The target was a bacterial protein containing a DUF3224 domain, and the sequence used may represent just one domain of it. The binding site lay across several β-strands, which carried residues such as Met31, Ile69, Tyr78 and Met103, and their adjoining loops.

Target sequence: MKNILWAAALFIGSEAMAAEFVAQGSFTVKMAPEAEAKGEGLTQGRIAVTKDFSGSLVGKGSGTMLSGITPEQGSAAYVLIERVEGTLDGRAGSFALAHLGLMDKGAPDLRVAIVPGSGTGDLAGIRGAMTLDVGGGRHDYILRYSLEAN

Starting binder, a 124-residue nanobody: QVQLQESGGGLVQAGGSLKLSCTASGLTLSTYSAGWFRQIARKKREFVASINRSDGSTNYLDSVKGRFIISRDDAKNTLYLQMNSLKPEDTAVYYCAATPLSTFPWPFGELYYWGQGTQVTVSS

Here is the predicted structure of the unmutated complex.
């Protein structure tokens, strides 16, 4: 543990207590399309998404995806806000993830981050980001996170 | 429960043919955009062929155009990939995939239902 003394914490806060943890595993997904709007240059979708996580994170995710599909092959976007409830490395609680995915000419650019301040229970103060790997027909994740001290 | 099950893989000599099948349960495949990906050893999964749900249009990876033919039998809820003039570089695990979105390929694999894969090996 790297600590900043309480006197020094007046300027740095809780960041001195942060350690990076790595959690990994897989998930399954269910999709329920709710709406689609076709416009010039963009087809927008709204899809309810639920997930079951296993591995270091055991729990259920739920959220709403907004997709944007263009007439140009390999050009698309999505955003997703999802809440995950369960147990992460033995800590019970919840947190939220935010996704931004962009694809240009088939090249995806995906960012998945923990929504700051979204942690509850034993996950209060959680910060971090998730990498998704869907190779081999699986939905795999690596979550790199820290817990901000009180 | 949604399940996609591939079959028809195997060992074949270069120049030969194979026909892959993907039978769906728990969804009506004709209402999904569906297609095939493959994973060549030590490489990222690559798109091979698709049928879009919106207009039934097909799309193909350039290196397989004219050799591979995707089709669907709605009565059997089955997607097919006829692979002709096979080359050693076509050796891969082939995966069936389906998405409720109106496009395929979708660039973020999170919204695919995936099959478990079938091995295709093309010997010289």
């Amino acid at each position: 543990m790297k600590n900043i003394l309480w006197a020094a914490a007046l300027f740095i806060g809780s960041e001195a207590m942060a350690a990076e943890f790595v959690a990994q595993g897989s998930f399954t997904v269910k999709m329920a399309p709710e709406a689609e709007a076709k416009g010039e240059g963009l087809t927008q979708g709204r899809i309810a998404v639920t997930k079951d996580f296993s591995g270091s994170l055991v729990g259920k995710g739920s959220g709403t995806m907004l997709s944007g599909i263009t007439p140009e092959q390999g050009s698309a976007a999505y955003v997703l806000i999802e809440r995950v409830e369960g147990t992460l490395d033995g800590r019970a609680g919840s947190f939220a993830l935010a996704h931004l995915g962009l694809m240009d000419k088939g090249a995806p650019d995906l960012r998945v981050a923990i929504v700051p301040g979204s942690g509850t229970g034993d996950l209060a103060g959680i910060r971090g980001a998730m990498t998704l790997d869907v190779g081999g027909g699986r939905h795999d994740y690596i979550l790199r996170y820290s817990l901000e001290a009180n | 429960q949604v399940q996609l099950q591939e079959s028809g893989g195997g060992l074949v000599q270069a120049g030969g043919s194979l026909k892959l099948s993907c039978t769906a349960s728990g969804l009506t495949l004709s209402t999904y955009s569906a297609g095939w990906f493959r994973q060549i050893a030590r490489k990222k999964r690559e798109f091979v062929a698709s049928i879009n749900r919106s207009d039934g249009s097909t799309n193909y990876l350039d290196s397989v155009k004219g050799r591979f033919i995707i089709s669907r039998d709605d009565a059997k809820n089955t997607l097919y990939l006829q692979m002709n003039s096979l080359k050693p570089e076509d050796t891969a695990v082939y995966y069936c995939a389906a998405t409720p979105l109106s496009t395929f390929p979708w660039p973020f694999g999170e919204l695919y239902y995936w099959g478990q894969g079938t091995q295709v090996t093309v010997s010289s």

Residues were numbered sequentially along each chain, without an antibody numbering scheme. All structures and outcomes described here were computed, and none was confirmed by experiment. The starting nanobody engaged the site mainly through CDR3, with a salt bridge from its CDR2 residue Arg53 to target Glu36. Each mutant was made from, and compared with, the working design, meaning the best one up to that point.

The first mutant, Tyr113Arg in CDR3, was predicted to bind much worse. The tyrosine had rested against target Met31 and hydrogen bonded to its backbone, whereas the mutant could not be placed reliably on the target. A flexible, charged side chain was probably a poor substitute for a phenol ring at this strand. The starting design was kept.

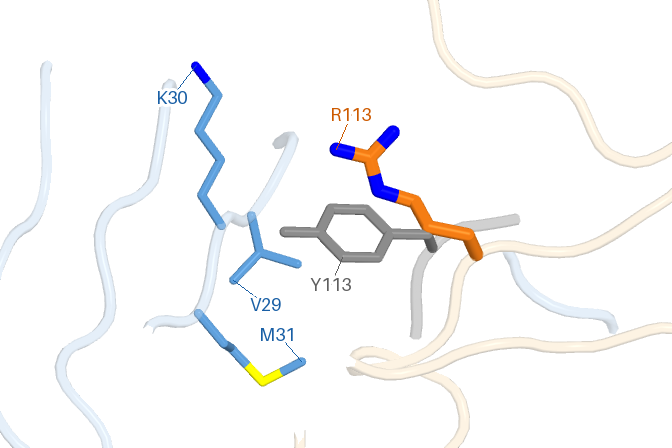
Tyr113Arg near target Val29, Lys30 and Met31, with the old side chain in gray, the new one in orange and target residues in blue. Each close-up shows one of several predicted models, with close polar atoms joined by dashes; the text counts only contacts that most of the models share.

Pro107Leu, also in CDR3, gave a better predicted binder. The proline had touched target Met103, and the leucine reached target Ile69 instead. Binder Leu101 also met Ile69, while binder Trp106 left Ile69 and Ala76 for target Gly106. Removing the proline's backbone constraint may have let the loop settle more favorably. This mutant became the working design.

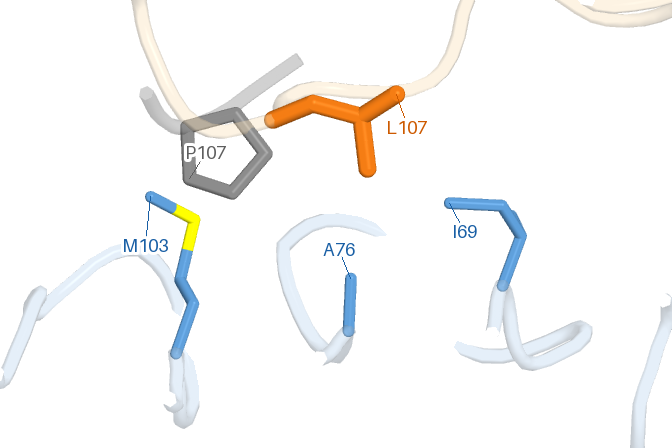
Pro107Leu with target Ile69, Ala76 and Met103.

The predicted effect of Tyr113Phe was negative. The tyrosine had contacted target Lys30 and Met31, including the backbone hydrogen bond to Met31, and without its hydroxyl no dependable binding mode emerged. An aromatic ring alone thus seemed insufficient, and Tyr113 stayed.

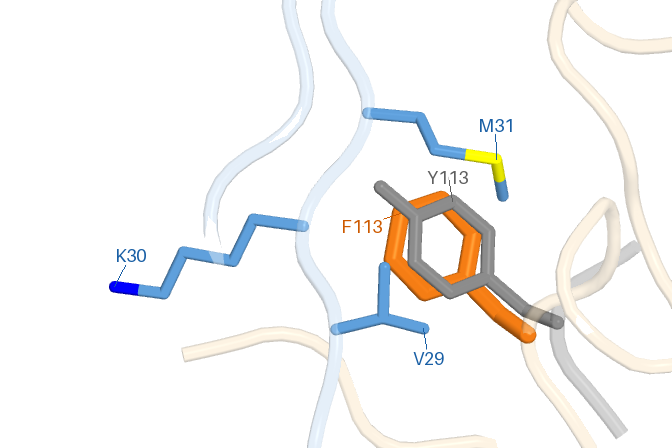
Tyr113Phe beside target Val29, Lys30 and Met31.

Phe108Gly in CDR3 was predicted to bind worse. The ring had lain among target Ala77, Tyr78, Gly101, Leu102, Met103 and Pro108, while glycine only grazed Tyr78 and Met103. Binder Leu107 shifted toward Met103 but apparently could not make up for the vacated nonpolar surface, and the change was dropped.

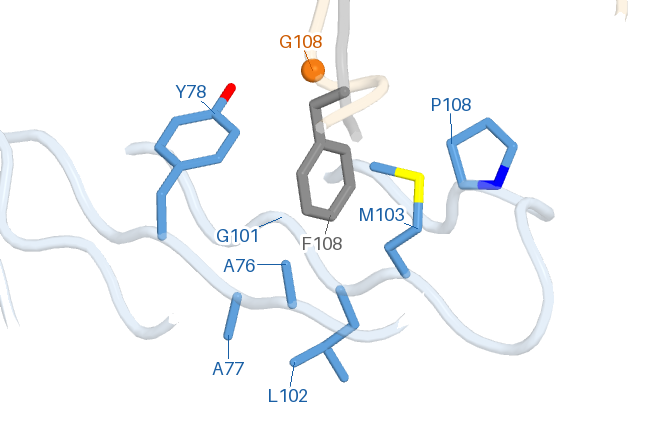
Phe108Gly amid target Tyr78, Gly101, Leu102, Met103 and Pro108.

The CDR3 double mutant Pro100Asp with Ser102Thr was a far poorer predicted binder. Pro100 had sat against target Met31 and Pro33, and Ser102 had hydrogen bonded to target Glu36. The mutant had no well-defined position on the target, and this comparison could not apportion the loss between the changes. Neither was kept.

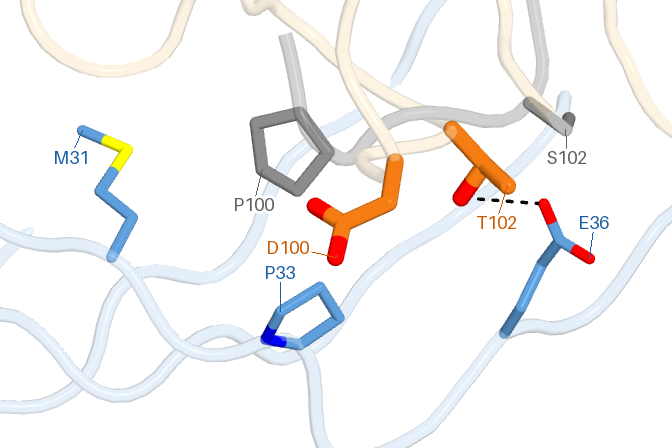
Pro100Asp and Ser102Thr with target Met31, Pro33 and Glu36.

With Ser102Val, the predicted effect was negative. Valine could not form the serine's hydrogen bond to target Glu36 and made only glancing contact with that residue and Thr43. Besides lacking a hydroxyl, valine branches at the β-carbon, which may have hindered the local loop conformation. Serine was retained.

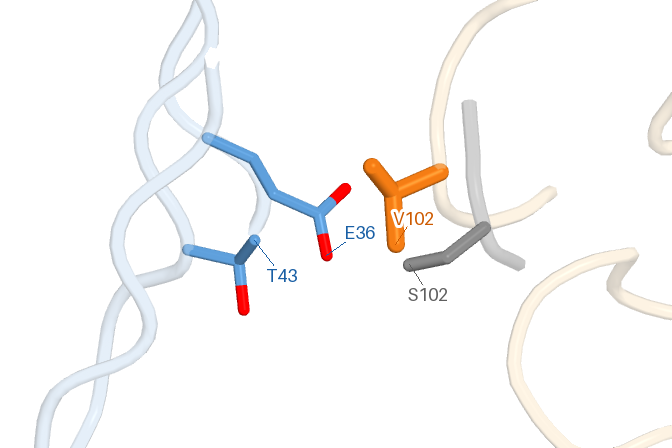
Ser102Val near target Glu36 and Thr43.

Thr31Ser in CDR1 left predicted binding about the same. Neither side chain touched the target consistently. Binder Leu107 exchanged target Ile69 for Met103 and Pro108, which suggested that its Ile69 contact was dispensable. The working design did not change.

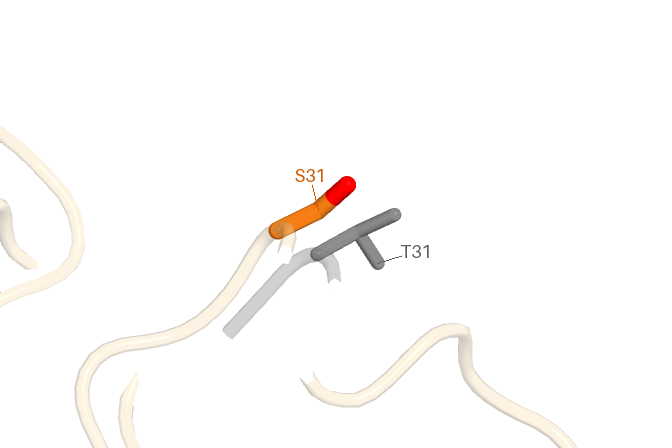
Thr31Ser, with no target residue close enough to be drawn.

Leu107Ile combined with Tyr113Thr was predicted to bind far worse. Leu107 had met target Ile69 and Tyr113 had engaged target Lys30 and Met31, but the mutant's placement was too uncertain for contacts to be assigned. Threonine's short reach made position 113 a plausible cause, in keeping with the earlier changes there, although neither change was isolated. Both were discarded.

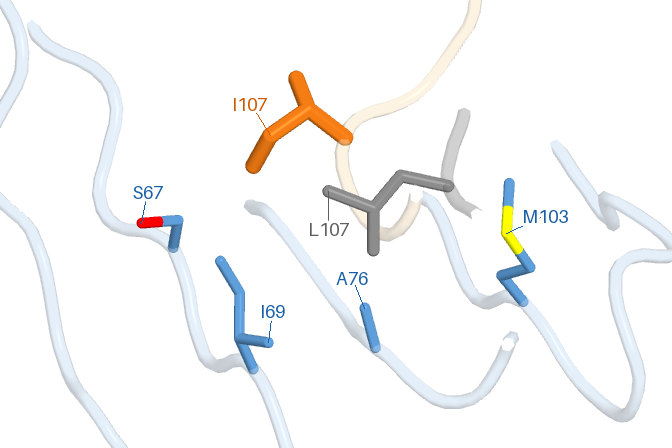
Leu107Ile with target Ser67, Ile69, Ala76 and Met103.

Asn52Ser in CDR2 together with Tyr112Val in CDR3 gave a much better predicted binder. Position 52 had no lasting target contact before or after. Tyr112 had only brushed target Met31, and valine brushed Met31 and His139. The nanobody as a whole shifted, however: its Tyr32 gained a hydrogen bond to the target Met31 backbone and contact with Pro33, and its Leu101 reached target Ser67. Among the losses were the bond from binder Ser102 to target Glu36 and the contact of binder Pro100 with target Pro33. The smaller side chains may have permitted a better overall fit, but neither could be credited alone. Both entered the working design.

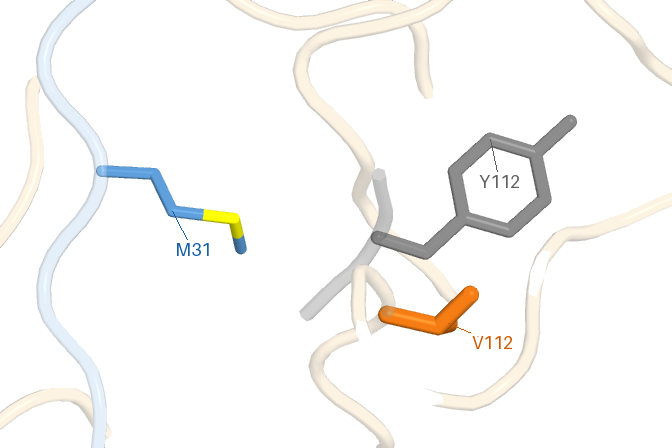
Tyr112Val beside target Met31.

For Tyr32Phe in CDR1 paired with Leu111Gln in CDR3, the predicted effect was strongly negative. Phe32 kept the contact with target Pro33 but lost the hydrogen bond to the Met31 backbone. Leu111 had spanned target Met31, Met65 and Tyr78, and glutamine retained Met65 and Tyr78 while placing a polar amide on this hydrophobic patch. This mutant alone could not show which change mattered, and the pair was set aside.

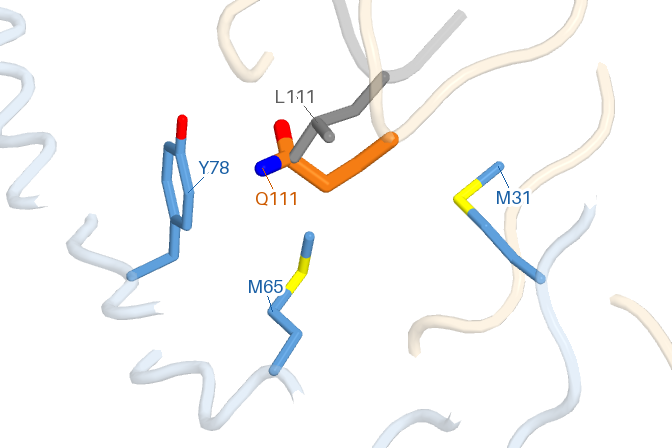
Leu111Gln against target Met31, Met65 and Tyr78.

Ser102Thr on its own was a much poorer predicted binder. The serine by then made only marginal contact with target Ile69, yet the mutant could not be positioned with confidence. Direct contacts did not explain this. Since threonine keeps a hydroxyl but shares valine's β-branch, the likelier difficulty was shape within the loop. Ser102 remained.

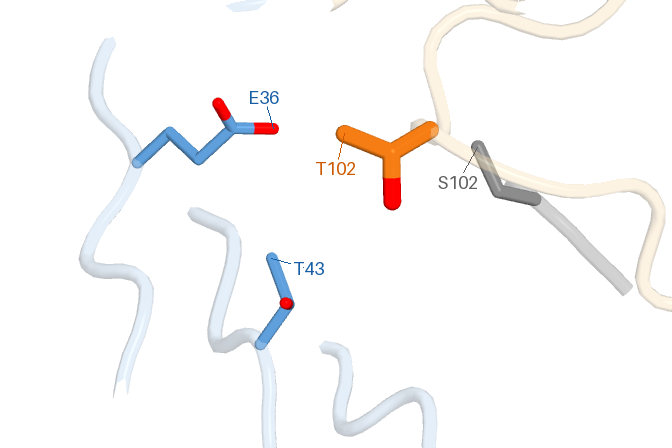
Ser102Thr near target Glu36 and Thr43.

Leu107Val had an essentially neutral predicted effect. Both residues lay at the fringe of target Met103 and Pro108, so shortening the side chain sacrificed little. This fitted the idea that the earlier gain at this position came from replacing proline rather than from a specific leucine contact. Leucine was kept.

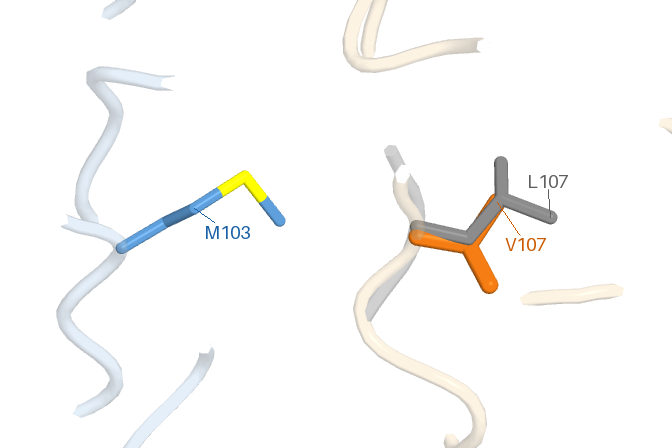
Leu107Val next to target Met103.

Ser54Tyr in CDR2 was predicted to bind worse. The serine had scarcely reached target Lys38, whereas tyrosine lay against target Glu36 and Ile69. The added contacts did not account for the loss, though a bulky ring beside the Glu36 carboxylate may have been unfavorable. The change was not adopted.

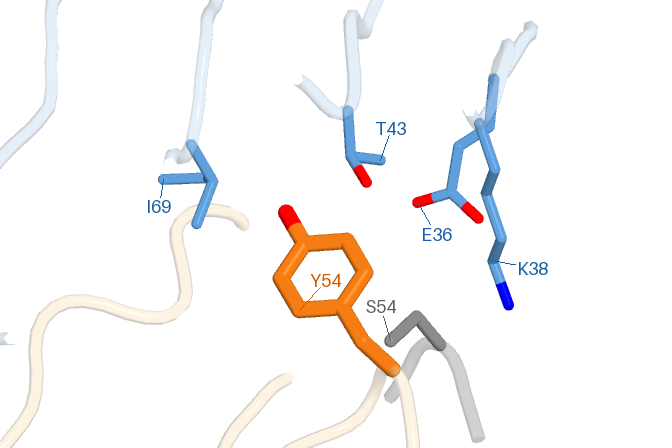
Ser54Tyr among target Glu36, Lys38, Thr43 and Ile69.

The single change Pro100Asp had a large negative predicted effect. Proline had rested on target Met31, and the aspartate mutant yielded no trustworthy complex. A carboxylate would be costly to bury against methionine, and the loop may also have needed proline's rigidity. Each half of the earlier Pro100Asp and Ser102Thr pair was therefore unfavorable by itself in this working design, and Pro100 stayed.

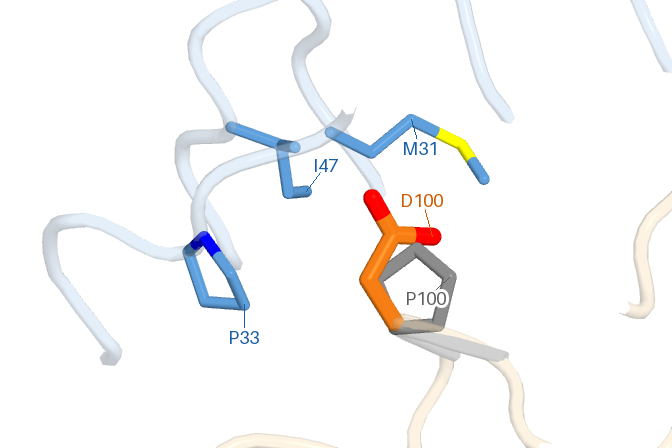
Pro100Asp, laid onto the earlier design's pose, with target Met31, Pro33 and Ile47.

Tyr32Phe alone was predicted to bind better. The binder gave up its hydrogen bond from this position to the target Met31 backbone, but the ring now lay against both Met31 and Pro33. Binder Pro100 regained target Pro33, and binder Arg53 and Ser54 formed hydrogen bonds to the target Glu34 backbone and Glu36, respectively. A wholly nonpolar ring apparently suited this patch, and the result implicated Leu111Gln in the earlier paired loss. The mutant became the working design.

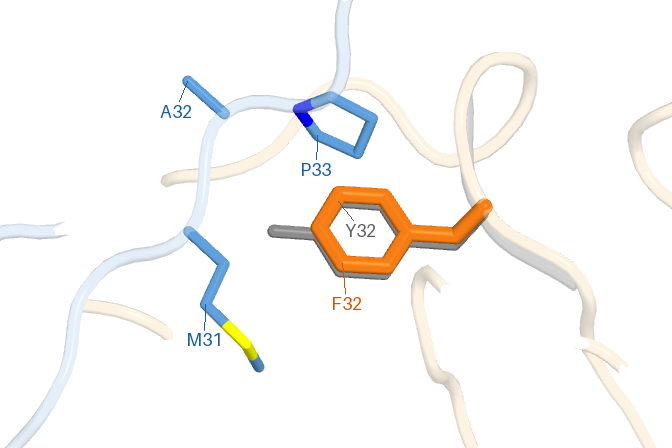
Tyr32Phe with target Met31, Ala32 and Pro33.

Leu101Gln in CDR3 was a far poorer predicted binder. Glutamine contacted target Ser67 and Ile69 just as leucine had, but presumably paid a penalty for burying its amide beside the isoleucine. Binder Thr31 also lost target Pro33, and binder Arg53 lost its hydrogen bond to the target Glu34 backbone. Leucine was retained.

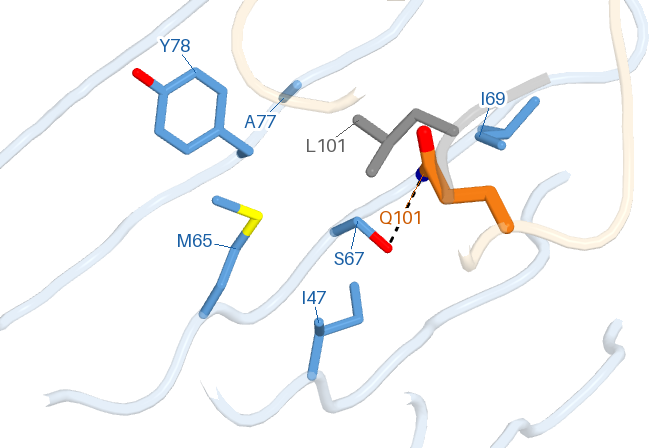
Leu101Gln near target Ile47, Met65, Ser67 and Ile69.

The best design overall carried Tyr32Phe, Asn52Ser, Pro107Leu and Tyr112Val. It had a confidently modelled interface and was predicted to bind much better than the starting nanobody.

Final sequence: QVQLQESGGGLVQAGGSLKLSCTASGLTLSTFSAGWFRQIARKKREFVASISRSDGSTNYLDSVKGRFIISRDDAKNTLYLQMNSLKPEDTAVYYCAATPLSTFPWLFGELVYWGQGTQVTVSS

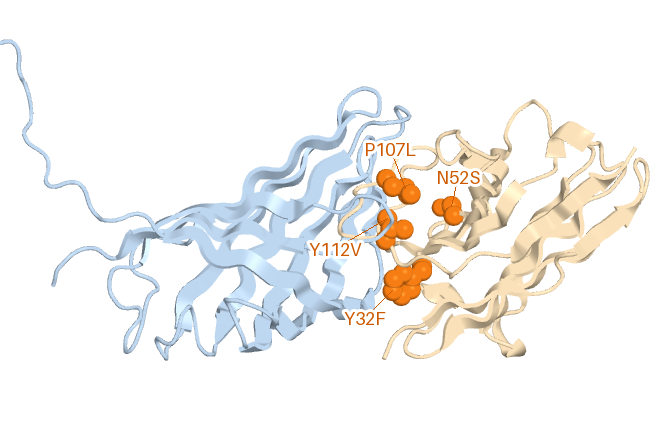
The final complex, with the target in pale blue, the binder in pale orange and side chains that differ from the start as orange spheres.

Taken together, the predictions favored nonpolar binder side chains over the target's strands: Phe108 against Tyr78 and Met103, Leu111 against Met31, Met65 and Tyr78, Leu101 against Ser67 and Ile69, and Pro100 and Phe32 against Met31 and Pro33. Binder position 113 favored tyrosine, whose ring and hydroxyl could provide both packing and hydrogen bonding along the target strand at Val29 and Met31. Polar support came from binder Arg53 and Ser54 at target Glu36 and from binder Glu110 at target Tyr78 and His139, while binder Trp106 covered target Gln73, Gly74, Met103 and Gly106; of these, only Ser54 was varied.

Elsewhere in the binder, the predictions favored serine at 54 and 102, leucine or valine rather than proline at 107, and Ser52 with Val112 as a pair. They argued against charge at 100, amides at 101 and probably 111, removal of the ring at 108, β-branching at 102, a bulky ring at 54, and replacement of Tyr113.